Interviewer: The target is a DUF1488 family protein from Hyphomicrobiales: MATNPPSDETAAPRFVDCWVSREWRFTLGLDRRTGGRFLSTPVSGAMSAAEFEAYFAISAEEYDRFRADPAAAGPLLELCRLGRADDRRIPENVT

The starting design is an antibody Fv, its heavy (HC) and light (LC) chains each numbered sequentially: VH: QVQLKQSGPGLVQPGGSLSITCTVSGFSLTNYPVHWVRQSPGKGLEWLGVIYVEGETDYNTPFTSRLSINKDNSKSQVFFKMNSLQSNDTAIYYCARLLQYPVRGNAYWGQGTLVTVSA VL: DIQMTQSPVILSVSPGERVSFSCRASQSISSKLHWYQQRTNGSPRLLIKYASTLMSGIPSRFSGSGSGTDFTLSINSVESEDIADYYCQQFYSEPRTFGAGTKLELK

How does it sit?

Designer: HC CDR-H2 lies along the target's V16 to V20 strand, with acidic side chains reaching target R22, R37 and R67. CDR-H1 meets target P13 and R32, CDR-H3 reaches target E9 and E53 to Y55, and the LC sits by target R22, R25, E51 and E53. All structures and binding outcomes here are computed, not measured.

Interviewer: Take HC Y59->D/Y101->I. HC Y59's backbone hydrogen-bonds to target R22, while HC Y101 rests against target F52 and E53 and bonds to the latter's backbone. Would this hurt the grip?

Designer: Yes, predicted binding weakens sharply, and no reliable pose emerges. Losing the tyrosine contacts at HC 101 may matter, but the changes can't be separated.

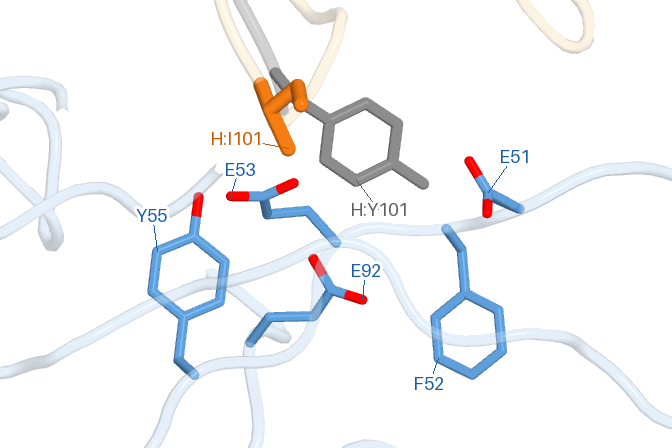
HC Y101->I overlaid on the earlier pose near target F52, E53 and Y55, with the old side chain gray, the new orange and target residues blue. Each close-up shows one of several predicted models, with close polar atoms joined by dashes; the text counts only contacts that most of the models share.

Interviewer: HC E54 touches target C18 and forms a salt bridge with target R37. Does HC E54->F improve or worsen binding?

Designer: It worsens the prediction greatly, leaving the placement uncertain. Phenylalanine cannot form that salt bridge, which probably anchors the loop.

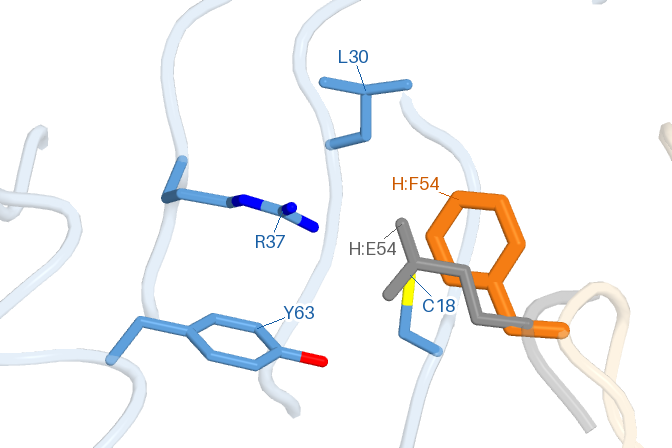
HC E54->F beside target C18 and R37.

Interviewer: HC G105 grazes target S7 and E9, and LC S30 hydrogen-bonds to target E51's backbone. Would HC G105->H/LC S30->Y be worth keeping?

Designer: No, computed binding falls steeply, with no dependable pose. Either ring might crowd a place that suits a small residue.

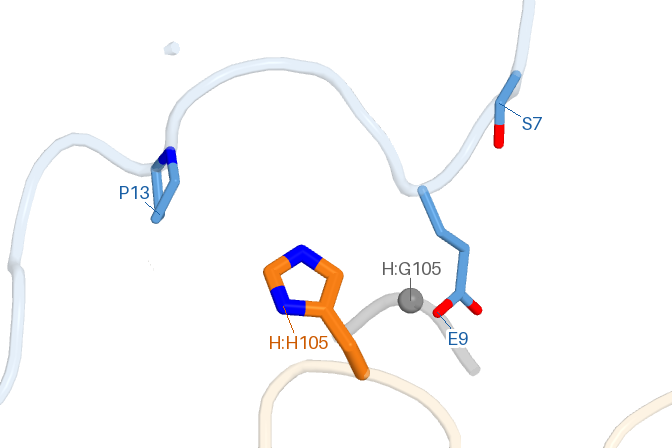
HC G105->H near target S7, E9 and P13.

Interviewer: HC Y52 lies against target C18, W19 and V20. LC K32 pairs with target E53 but sits near the positive target R25. Would HC Y52->F/LC K32->H weaken the hold?

Designer: No, it's predicted to improve it, so this candidate becomes the baseline. HC F52 adds target D17 to its contacts, LC H32 leans on target E51, and LC Y92 gains a backbone hydrogen bond to target R25. Shedding the hydroxyl may suit the strand, and histidine may ease repulsion, but neither is tested alone.

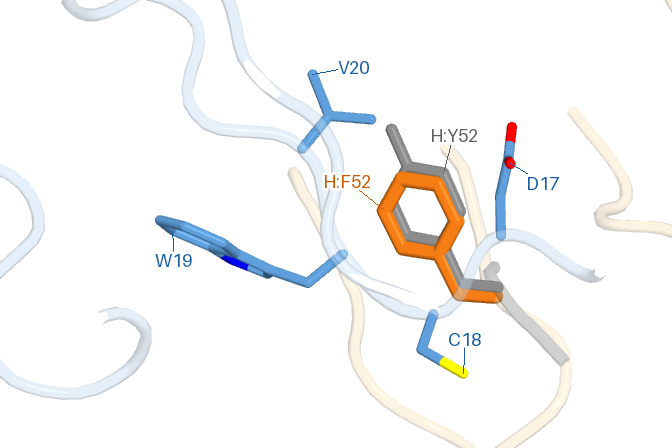
HC Y52->F along target D17 to V20.

Interviewer: What about HC Y32->E/D58->Y, better or worse? HC Y32 rests on target P13, and HC D58 forms a salt bridge with target R22.

Designer: Much worse in the model, which finds no convincing pose. Giving up both a ring against proline and a charge pair is the likely cost.

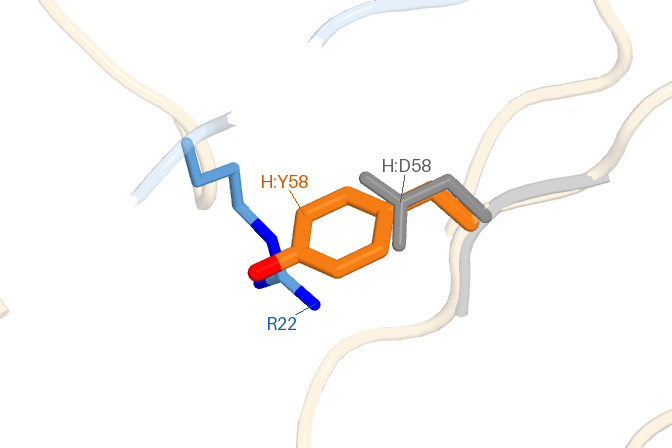
HC D58->Y overlaid on the earlier pose beside target R22.

Interviewer: With HC Y59->L, the outgoing tyrosine bonds to target R22 through its backbone. Is that one to keep?

Designer: Yes, predicted binding improves, and it joins the baseline. The backbone bond stays, HC N31 now touches target A12, and HC D58 touches target V20. Leucine adds no contact itself, so the benefit may be indirect.

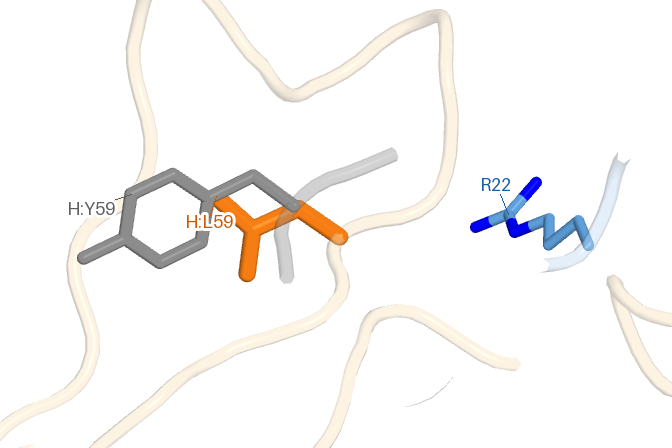
HC Y59->L near target R22.

Interviewer: HC N31 contacts target A12 and P13 and hydrogen-bonds to target R32, while HC F52 covers target D17 to V20. Would HC N31->S/F52->Y hurt?

Designer: Yes, expected binding drops heavily, and the pose becomes unreliable. The starting design holds its pose with tyrosine there, which casts some suspicion on the small serine without isolating it.

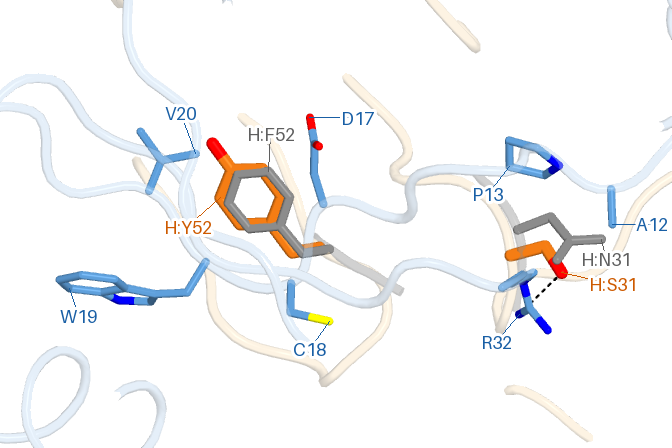
HC N31->S/F52->Y with target A12, P13, R32 and D17 to V20.

Interviewer: LC P95 only brushes target R22. Which way does LC P95->K move binding?

Designer: Far down in the prediction, with no trustworthy pose. In this baseline, losing proline's rigidity or adding positive charge near arginine may unsettle the loop.

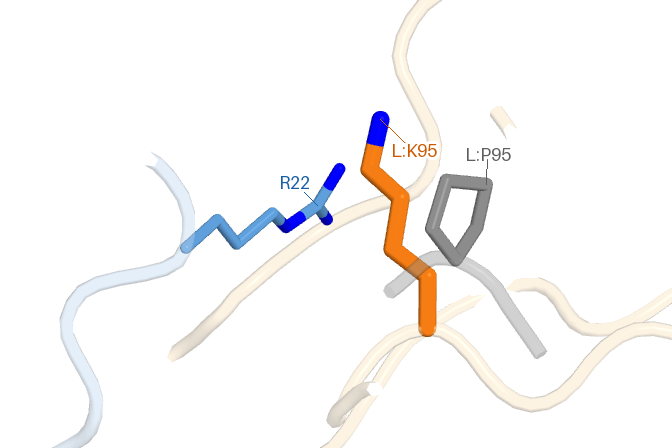
LC P95->K overlaid on the earlier pose by target R22.

Interviewer: HC R104 makes only glancing contact with target D8. Is HC R104->K worth adopting?

Designer: No, modelled binding declines sharply. Lysine grazes target D8 too. HC E56 gains contact with target R67, but HC D58 loses target V20, and LC Y92 loses a hydrogen bond to target E51. These shifts don't clearly explain so large a drop.

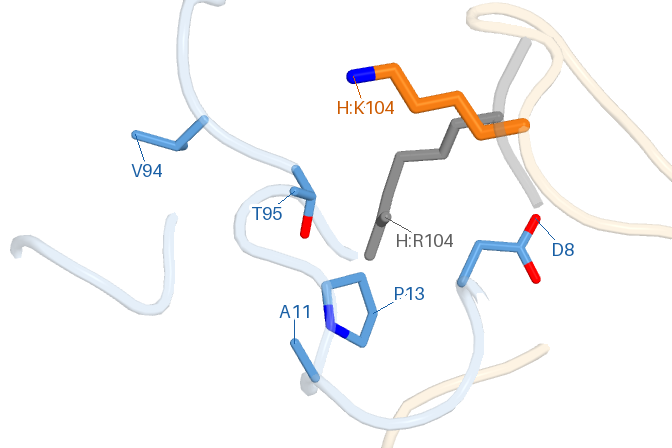
HC R104->K near target D8, A11 and P13.

Interviewer: HC D58 touches target V20 and pairs with target R22. Would HC D58->F loosen the grip?

Designer: Yes, severely, by prediction, and no pose is convincing. Both candidates with a ring here fare badly, suggesting that the arginine needs its acidic partner.

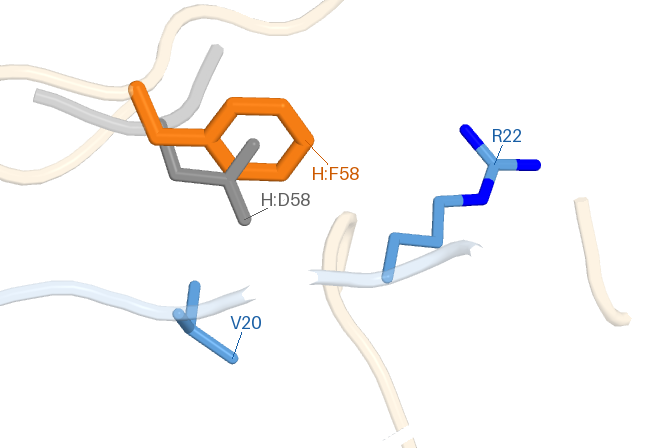
HC D58->F beside target V20 and R22.

Interviewer: Consider HC N31->W/HC Y101->K/LC P95->K. HC N31 meets target A12, P13 and R32. HC Y101 touches target E53 and bonds through its backbone to target Y55, and LC P95 skims target R22. Better or worse?

Designer: Better, as computed, and all three enter the baseline. HC W31 spreads across target T10 to P13, and HC K101 keeps the tyrosine's contacts. LC K95 lies against target R22. HC V53 gains a backbone-to-backbone hydrogen bond with target D17, though the HC's bonds to target R32 and HC L59's to target R22 disappear.

Tryptophan's broad face plausibly helps, but no change earns the credit alone. Both lysines sit near like charges, HC K101 by target R25 and LC K95 by target R22. Since LC P95->K by itself is strongly unfavorable, context evidently matters.

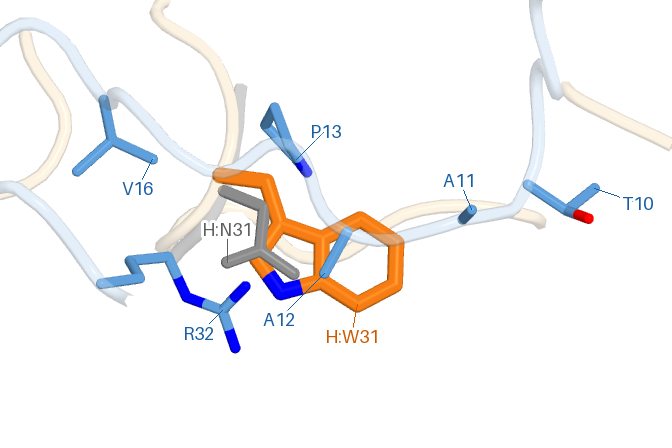
HC N31->W with target T10 to P13 and R32.

Interviewer: HC E54 still meets target C18 and R37, and HC N106's backbone bonds to target E9. Would you keep HC E54->G/N106->D?

Designer: No, predicted binding is far weaker. HC D106 retains the backbone bond, but glycine makes no lasting contact, and neighbors lose hold of target D17 and W19. The missing salt bridge is again a suspect, though aspartate near target E9 could also repel.

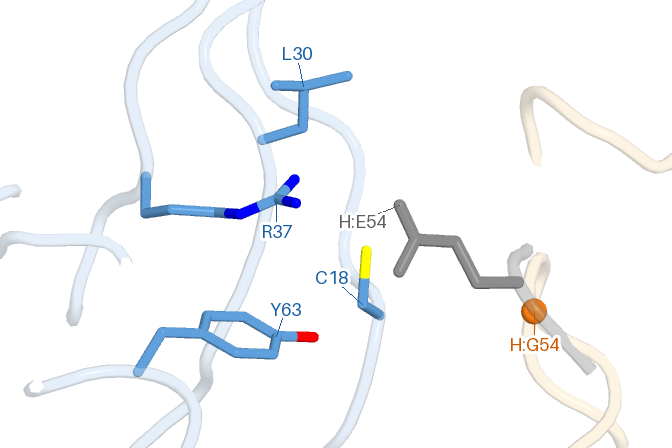
HC E54->G near target C18 and R37.

Interviewer: HC E56 lies on target W19 and pairs with target R67. HC R104 grazes target S7 and E92, and LC Y92 both touches and hydrogen-bonds to target R25. Would HC E56->D/HC R104->N/LC Y92->V do harm?

Designer: Yes, a great deal in the model. The shorter HC D56 keeps the salt bridge but loses target W19, LC V92 keeps contact without the hydrogen bond, and HC N104 remains peripheral. Contacts with target D17 and HC Y108's bond to target E9 also go, so blame may be shared.

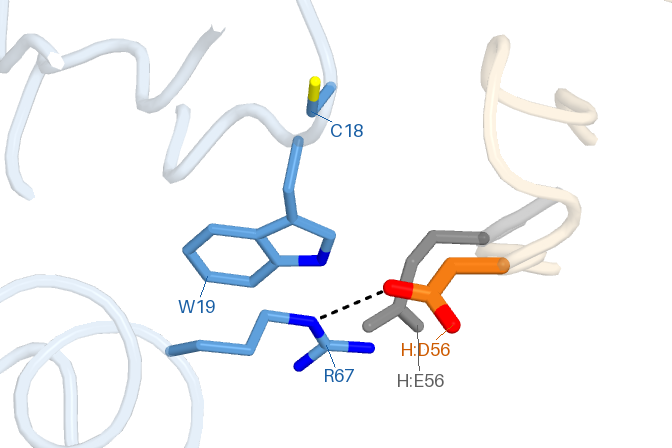
HC E56->D with target W19 and R67.

Interviewer: And HC E56->L alone, at that same position against target W19 and R67? Does it help or hurt?

Designer: It hurts predicted binding badly. Leucine touches both but cannot form the salt bridge, and the target D17 contacts vanish again. Glutamate seems to supply both the reach and the charge.

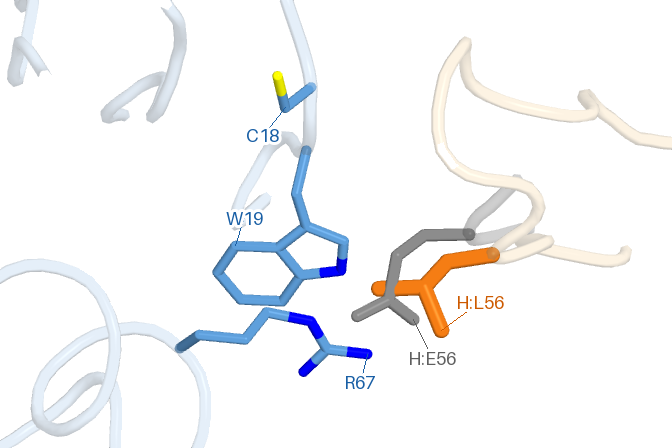
HC E56->L with target W19 and R67.

Interviewer: HC V53 nestles against target V16 and C18, its backbone bonded to target D17. Should HC V53->F be adopted?

Designer: No, computed binding suffers greatly. The ring keeps both side-chain contacts and reaches target L30, but the backbone bond is gone. Its bulk may push the loop off the strand.

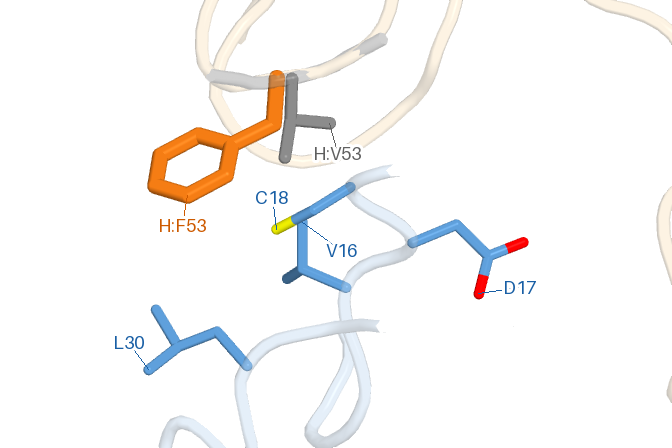
HC V53->F among target V16, D17, C18 and L30.

Interviewer: HC Y32 sits on target P13, and LC S93 hardly reaches target R22. Would HC Y32->M/LC S93->Q weaken binding?

Designer: Yes, the prediction is worse, though less drastically. HC M32 only skims target P13, and LC Q93 finds no stable partner. LC Y92 gains contacts with target E51, but HC V53 loses its bond to target D17. A flat ring may suit the proline better.

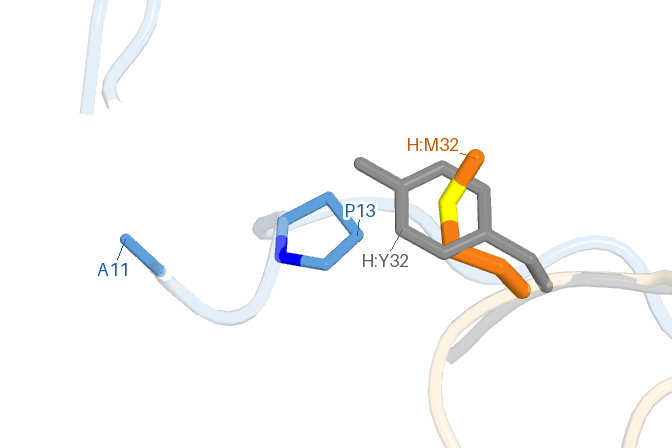
HC Y32->M near target A11 and P13.

Interviewer: Which design comes out best overall?

Designer: The one carrying HC N31->W/Y52->F/Y59->L/Y101->K and LC K32->H/P95->K. Its modelled interface is confident, and it is predicted to bind far better than the start: VH: QVQLKQSGPGLVQPGGSLSITCTVSGFSLTWYPVHWVRQSPGKGLEWLGVIFVEGETDLNTPFTSRLSINKDNSKSQVFFKMNSLQSNDTAIYYCARLLQKPVRGNAYWGQGTLVTVSA VL: DIQMTQSPVILSVSPGERVSFSCRASQSISSHLHWYQQRTNGSPRLLIKYASTLMSGIPSRFSGSGSGTDFTLSINSVESEDIADYYCQQFYSEKRTFGAGTKLELK

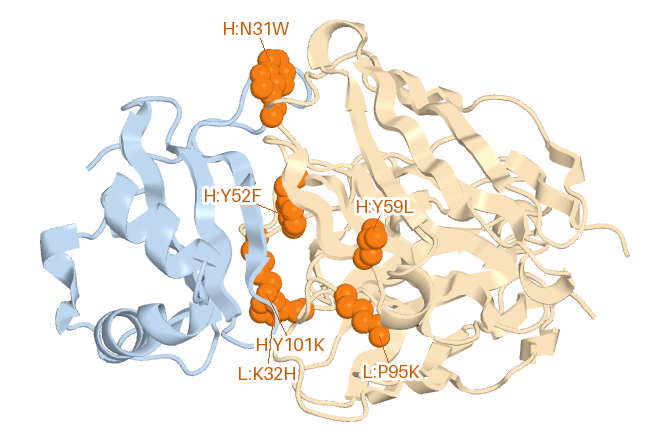
The final complex, target pale blue and binder pale orange, with side chains that differ from the start as orange spheres.

Interviewer: So what does this target want from a binder?

Designer: The predictions favor acids facing its arginines: HC E54 for target R37, HC E56 for target R67 and HC D58 for target R22. Along the target's V16 to V20 strand, they favor aromatic HC F52 and compact HC V53, with its backbone bond to target D17, supported by leucine at HC 59. The best design also sets rings, HC W31 and Y32, against the target's T10 to P13 loop, holds target E9 with HC R97, N106 and Y108, and places LC H32 on target E51 and LC Y92 on target R25.

The predictions argue against trading those acids for hydrophobic residues, putting a bulky ring at HC 53, or assuming a lightly touching residue like HC R104 is free to change. The lysines at HC 101 and LC 95 are favored only in combination with HC W31.